# Redesigning a minibinder against a VapC family toxin

The target is a type II toxin-antitoxin system VapC family toxin from Rhodothermus marinus.

Target sequence: MPERYLLDTHVLLWVLFDPERIPERVRERLIDPHFEVYFSAASVWEIAIKAQIGRLKLTLDLNAIVEAAKHSGFEPLAIHTEHAAKIVDLPLHHRDPFDRILVAQAIVEKARLLTADSALIKCQNVELI

Starting binder: DKSEKRKSFLKEAMKYSKALDVLRRKIRKAKKENGGPKADNVPEVKKLTKKYDKKMEELVNYRKNLKQ

Predicted complex (target, then binder):
């Protein structure tokens, strides 16, 4: 089976704008041909909200960011009803809804969610960078 | 094919990220020497900030060209 990564929102932004913040061992995996690397519509939605409320300054139009990610070999992952339904199986930790849908997507898609948030380490299918 | 795109992208993005990090450090040093974090209006800091912004624009334009 192909190995699959799903980038969390911060890791997606670091890949695109500040890749030095990603450890070298992780960057090596991101270029490994045995891996498929996805980014979620949920992350795009989170970025849009943060930009709209002034908590994130975007240097590009958000659609241009999405197209740049696609052309750089990162695959967009839509949110399907199965992803949303999976949330009911997640522990009740009062987590950010964006984190919850990302974990759910990782489980359904049999991917590893790459994150720097150590609070997610207890969740299934999570890899701390 | 997609992994080669990721490899090519990360190699180029790292060059810009390193250049931006150098400029960030110079700005931090210039601010420390000229009145701390609020020294944004000092001419040396403004000059370095303009260089940072230009390099960031180059990174943004590199990403736009990947669409093609």
């Amino acid at each position: 089976m192909p190995e699959r990564y799903l980038l969390d929102t911060h890791v997606l932004l670091w890949v695109l704008f500040d890749p030095e913040r990603i450890p070298e061992r992780v960057r090596e995996r991101l270029i490994d041909p045995h891996f498929e690397v996805y980014f979620s519509a949920a992350s795009v939605w989170e970025i849009a909200i943060k930009a709209q409320i002034g908590r994130l300054k975007l240097t590009l139009d958000l659609n241009a960011i999405v197209e740049a990610a696609k052309h750089s070999g990162f695959e967009p992952l839509a949110i399907h009803t199965e992803h949303a339904a999976k949330i009911v199986d997640l522990p009740l930790h009062h987590r950010d809804p964006f984190d919850r849908i990302l974990v759910a997507q990782a489980i359904v898609e049999k991917a590893r969610l790459l994150t720097a948030d150590s609070a997610l380490i207890k969740c299934q299918n999570v890899e701390l960078i | 094919d997609k992994s080669e795109k990721r490899k090519s992208f990360l190699k180029e993005a790292m060059k810009y990220s390193k250049a931006l990090d150098v400029l960030r450090r110079k700005i931090r040093k210039a601010k420390k020497e000229n009145g701390g974090p609020k020294a944004d209006n000092v001419p040396e800091v403004k000059k370095l900030t303009k260089k940072y912004d230009k390099k960031m624009e180059e990174l943004v334009n590199y990403r736009k060209n990947l669409k093609q």

Every structure and effect described here comes from a computer model's assessment of the interface, and none is measured.

## 1. Met14

The first variant puts histidine in place of the binder's Met14, a first-helix residue lying against the target's Pro19, Glu20 and Arg27. The swap is predicted to weaken binding. The model finds no reliable placement for the binder, perhaps because a rigid, polar ring cannot follow this surface as flexible methionine does.

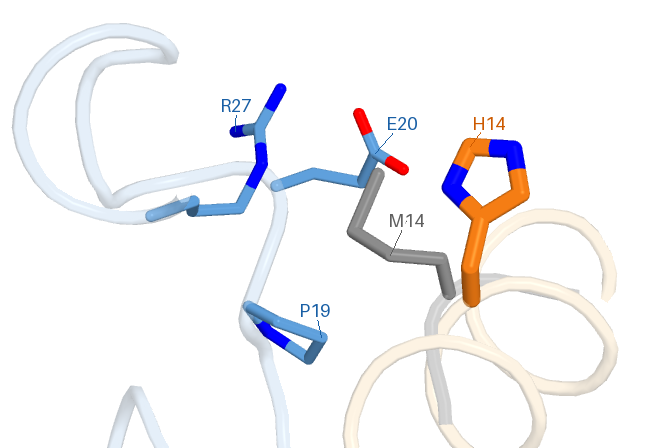
Histidine (orange) in place of Met14 (gray), with the target's Pro19, Glu20 and Arg27 (blue). Here and below, any dashes link polar atoms that lie close in one sampled model; the text counts only contacts that most of the models share.

## 2. Phe9 and Lys67

Tyrosine goes in place of both Phe9, which nestles against the target's Val15, Leu16, Ser72 and Phe74, and Lys67, a loop residue grazing its Glu67 and His71. Predicted binding is essentially unchanged. Tyr9 loses the Phe74 contact but hydrogen-bonds to the Leu16 backbone, while Tyr67 rests on His71. Gains and losses may cancel.

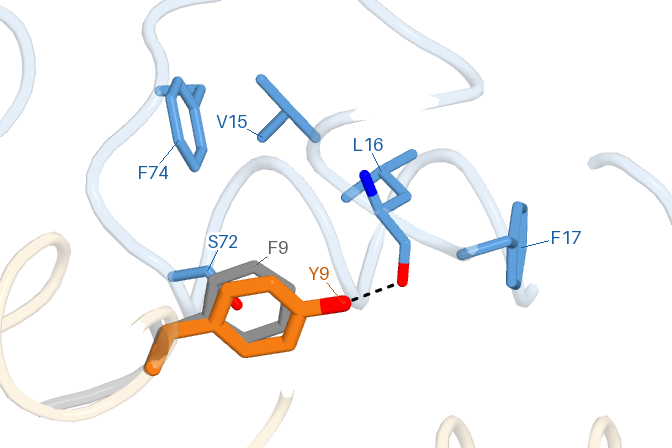
Tyrosine in place of Phe9, near the target's Val15, Leu16, Ser72 and Phe74.

## 3. Lys18

This variant has glutamate in place of Lys18, which leans on the target's Glu20. The charge reversal leaves predicted binding about level. Glu18 makes no lasting contact, so the lysine probably contributes little.

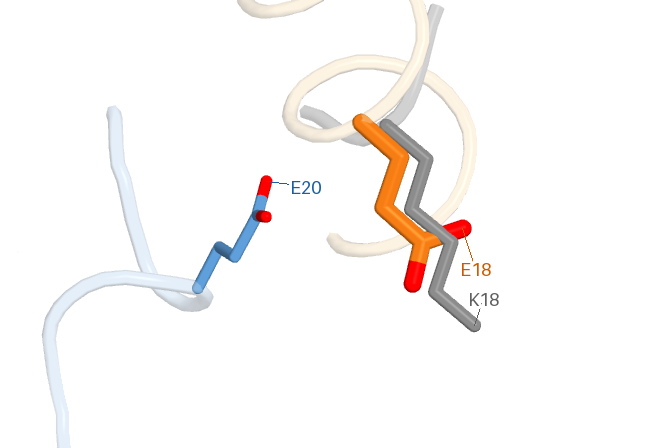
Glutamate in place of Lys18, beside the target's Glu20.

## 4. Asp21

Glutamate goes in place of Asp21, whose negative charge sits close to that of the target's Glu20. Predicted binding hardly moves. The longer side chain only brushes Glu20 and keeps the same charge, which may explain why.

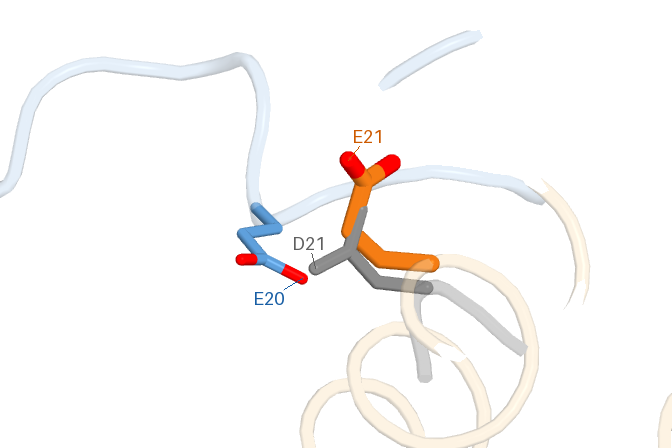
Glutamate in place of Asp21, beside the target's Glu20.

## 5. Arg6

Next comes glutamine in place of Arg6. This arginine hydrogen-bonds to the target's backbone at Leu30, Asp32, Phe35 and Gly73, and lies against Val37 and Phe74. The swap is predicted to weaken binding severely, leaving no trustworthy complex. Arginine's guanidinium group can donate hydrogen bonds to several carbonyls at once, and shorter, neutral glutamine probably cannot span that network.

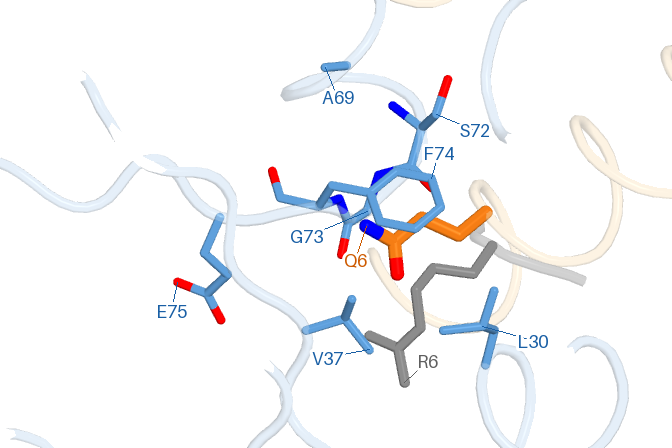
Glutamine in place of Arg6, laid onto the earlier pose near the target's Leu30, Val37, Gly73 and Phe74.

## 6. Asp21 and Val60

Asparagine goes in place of both Asp21, near the target's Glu20, and Val60, which sits on the second helix against the target's Thr59 and Leu60. The pair is predicted to strengthen binding greatly, and this variant becomes the current lead.

Asn21 hydrogen-bonds to the target's Asp18 and Glu20. Asn60 keeps valine's contacts and adds hydrogen bonds to the side chain and backbone of Thr59. The binder's Leu10 also settles onto the target's Ile31. Trading charge repulsion for hydrogen bonds plausibly helps, as does satisfying Thr59, but neither swap is tested alone.

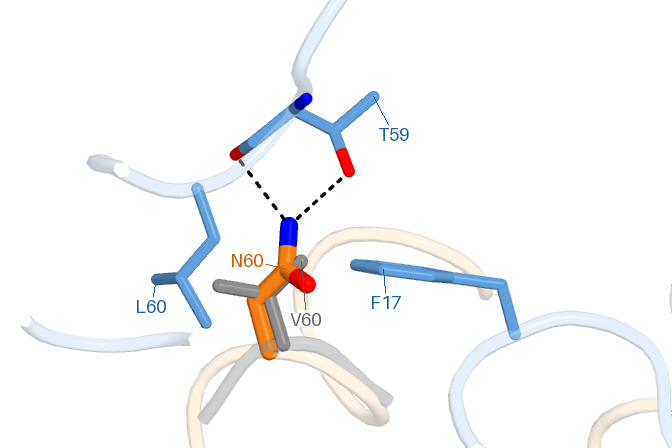
Asparagine in place of Val60, with the target's Phe17, Thr59 and Leu60.

## 7. Lys2

The current lead, with both asparagines, receives arginine in place of Lys2, which forms a salt bridge with the target's Glu75. Predicted binding holds steady. Arginine makes the same bridge, suggesting that either positive side chain serves.

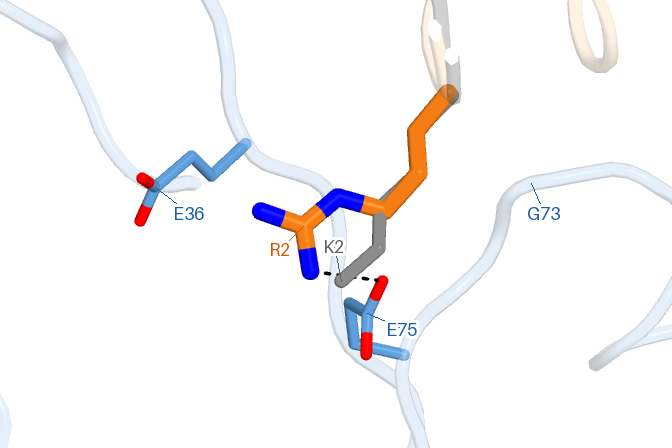
Arginine in place of Lys2, near the target's Gly73 and Glu75.

## 8. Ser3 and Ser17

This variant has leucine in place of Ser3, which touches the target's Pro33, and asparagine in place of Ser17, which sits against its Pro19 and hydrogen-bonds to Asp18 and the Glu20 backbone. Together they are predicted to weaken binding sharply. No dependable bound arrangement emerges. Both new residues are larger and could crowd the interface, but their effects cannot be separated.

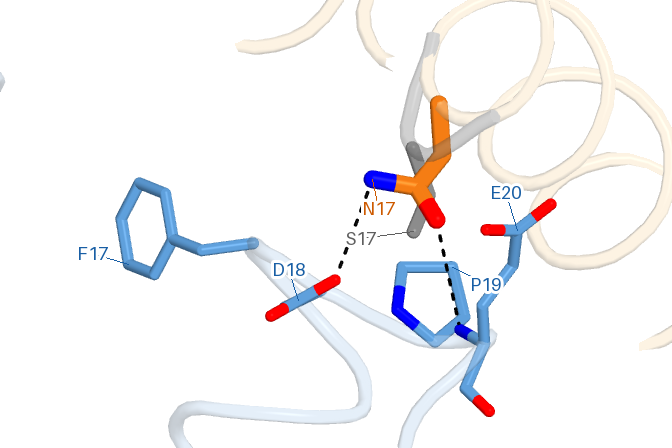
Asparagine in place of Ser17, by the target's Asp18, Pro19 and Glu20.

## 9. Lys2

Here tyrosine goes in place of Lys2, the partner of the target's Glu75. The model predicts weaker binding. The ring lies on Gly73 and Glu75, and the binder's Lys5 also reaches Gly73, but these contacts apparently do not repay the lost salt bridge.

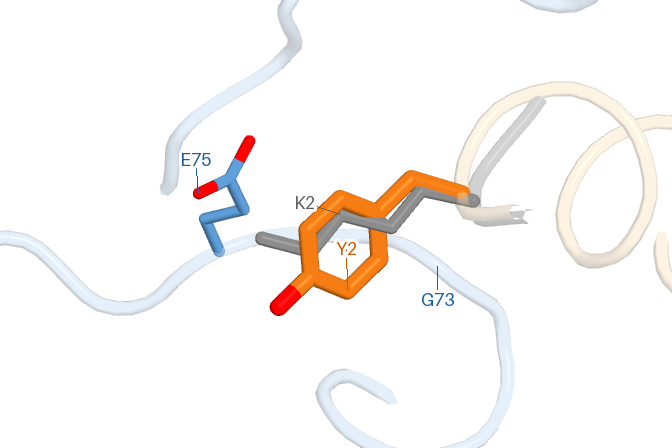
Tyrosine in place of Lys2, near the target's Gly73 and Glu75.

## 10. Leu10

Alanine goes in place of Leu10, which rests on the target's Ile31 in the current lead. This is predicted to weaken binding heavily, and the binder's position becomes uncertain. A lone methyl group probably leaves a gap where leucine covers nonpolar surface.

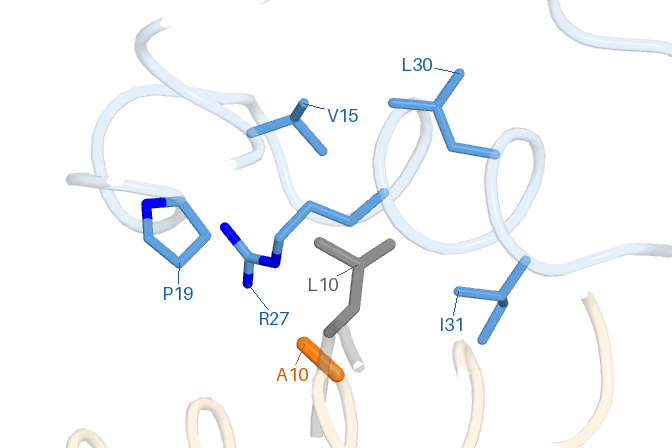
Alanine in place of Leu10, near the target's Arg27, Leu30 and Ile31.

## 11. Met14 and Leu66

Two swaps come together: aspartate in place of Met14, over the target's Pro19, Glu20 and Arg27, and histidine in place of Leu66, a loop residue skimming its Ala68, His71 and Ser72. Predicted binding weakens drastically, with no convincing complex. A short acid near Glu20 is a reasonable suspect, given the earlier sensitivity of Met14, though His66 may contribute.

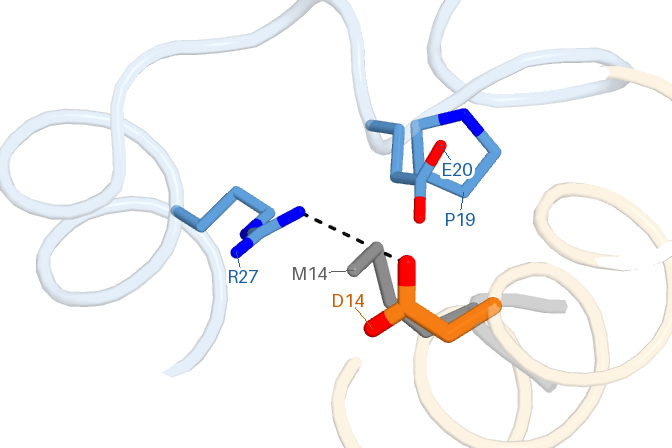
Aspartate in place of Met14, with the target's Pro19, Glu20 and Arg27.

## 12. Lys2 and Arg6

Alanine in place of Lys2, which pairs with the target's Glu75, accompanies glutamine in place of Arg6, which bonds to the target's backbone. The combination is predicted to weaken binding greatly, and the model cannot place the binder reliably. Gln6 alone does the same to the starting design, so this says little about Ala2.

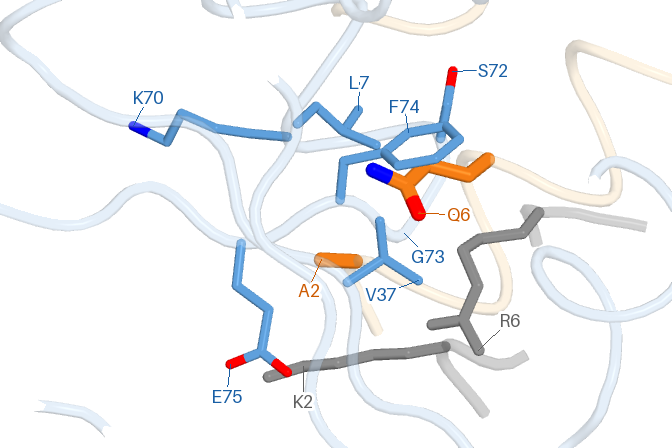
Alanine in place of Lys2 and glutamine in place of Arg6, laid onto the earlier pose near the target's Val37, Gly73, Phe74 and Glu75.

## 13. Lys2

Glutamate goes in place of Lys2, opposite the target's Glu75. The swap is predicted to weaken binding. Glu2 and the binder's Lys5 both touch Gly73, but two negative charges now sit close together, so attraction has likely become repulsion.

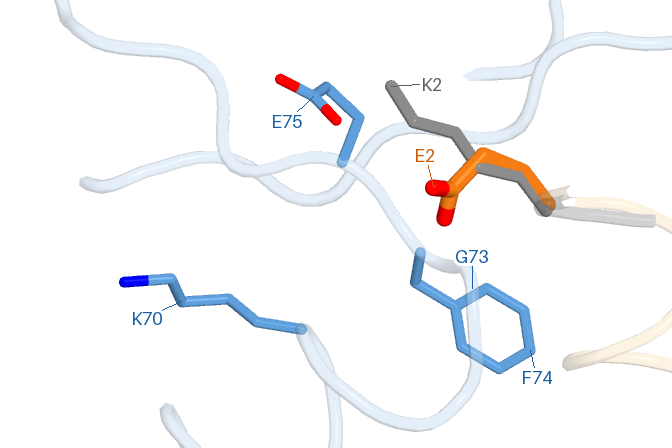
Glutamate in place of Lys2, near the target's Gly73 and Glu75.

## 14. Lys5

This variant carries arginine in place of Lys5, which touches the target's Ser72. Predicted binding stays much the same. Arginine extends the contact to Gly73, seemingly too minor an addition to matter.

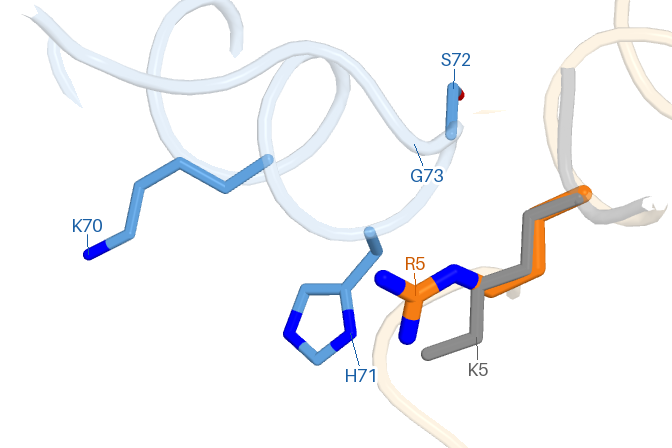
Arginine in place of Lys5, by the target's Ser72 and Gly73.

## 15. Lys2 and Lys7

Glutamate goes in place of both Lys2, bridged to the target's Glu75, and Lys7, which lies along its Ile31. The pair is predicted to weaken binding severely, and no credible pose remains. The loss exceeds that from Glu2 alone, implicating Glu7, at least in this combination. Lysine's long carbon chain may cover Ile31 better.

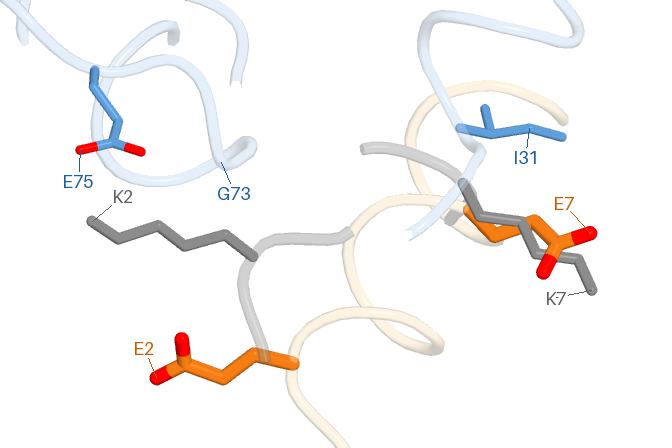
Glutamate in place of Lys2 and Lys7, laid onto the earlier pose near the target's Ile31, Gly73 and Glu75.

## 16. Arg24

Next is threonine in place of Arg24, which forms a salt bridge with the target's Asp18 in the starting design but only grazes it in the current lead. The prediction shows no real change in binding. Thr24 has no consistent contact, suggesting this position is now peripheral.

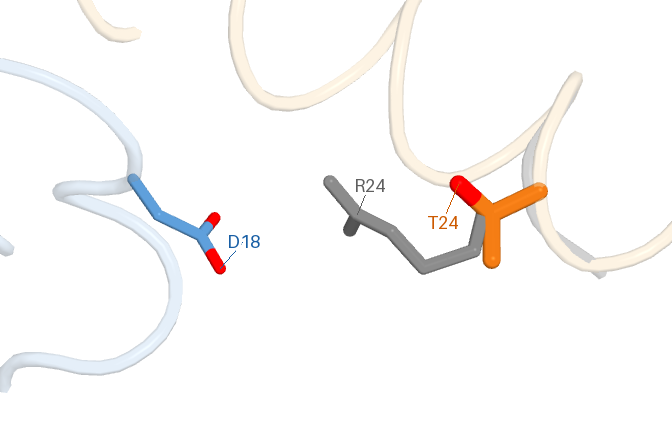
Threonine in place of Arg24, near the target's Asp18.

## 17. Ser17

Tyrosine goes in place of Ser17, which tucks against the target's Pro19 and hydrogen-bonds to Asp18 and Glu20. Much weaker binding is predicted, without a well-defined complex. The ring is probably too bulky for a site where serine's small hydroxyl fits closely.

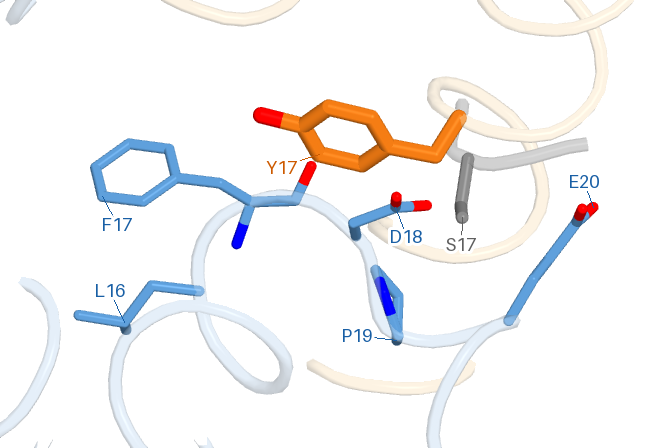
Tyrosine in place of Ser17, by the target's Asp18, Pro19 and Glu20.

## 18. Leu59

This variant puts tyrosine in place of Leu59, a second-helix residue that scarcely reaches the target's Phe17. It is predicted to strengthen binding greatly and becomes the current lead. The ring packs against Phe17, and Tyr59 hydrogen-bonds to the target's Leu16 backbone. Tyrosine's extra reach likely lets it meet both a nonpolar and a polar partner.

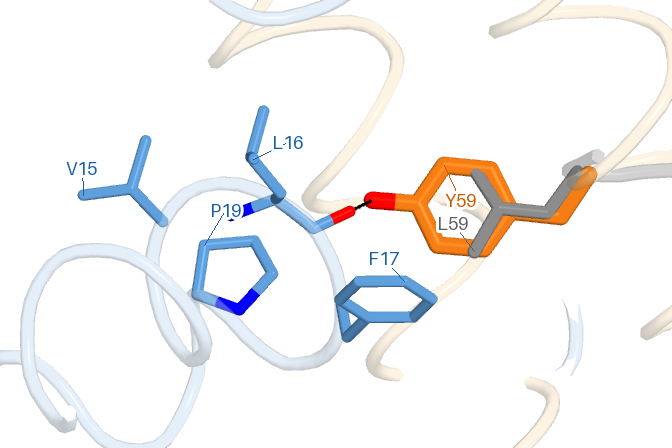
Tyrosine in place of Leu59, with the target's Leu16 and Phe17.

## What this target wants from a binder

The best design overall carries Asn21, Tyr59 and Asn60. It is predicted to bind far more strongly than the starting design, with a confidently modelled interface.

Final binder: DKSEKRKSFLKEAMKYSKALNVLRRKIRKAKKENGGPKADNVPEVKKLTKKYDKKMEEYNNYRKNLKQ

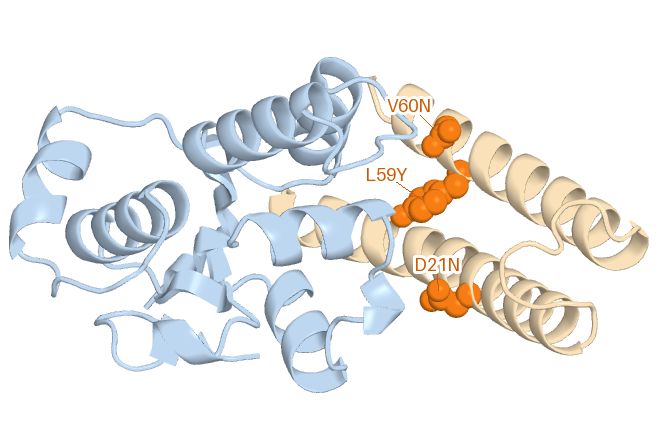
The final complex, with the target pale blue, the binder pale orange and the changed side chains as orange spheres.

On the binder's first helix, the predictions favor arginine at position 6 to engage the target's backbone, and a positive side chain at 2 opposite Glu75. They favor leucine at 10 over the target's Leu30 and Ile31, methionine at 14 over Pro19, and small, hydrogen-bonding serine at 17. Position 9 appears to accept either phenylalanine or tyrosine.

On the second helix, they favor tyrosine at 59 against the target's Phe17. Asparagines at 21 and 60 are favored as a pair, offering neutral hydrogen-bonding groups to the target's Asp18, Glu20 and Thr59. Binder positions 5, 18, 24 and 67 tolerate the swaps tried.

The predictions argue against shortening Arg6 or Leu10, adding bulk at 17, putting histidine or probably aspartate at 14, and placing an acid at 2, especially alongside another at 7.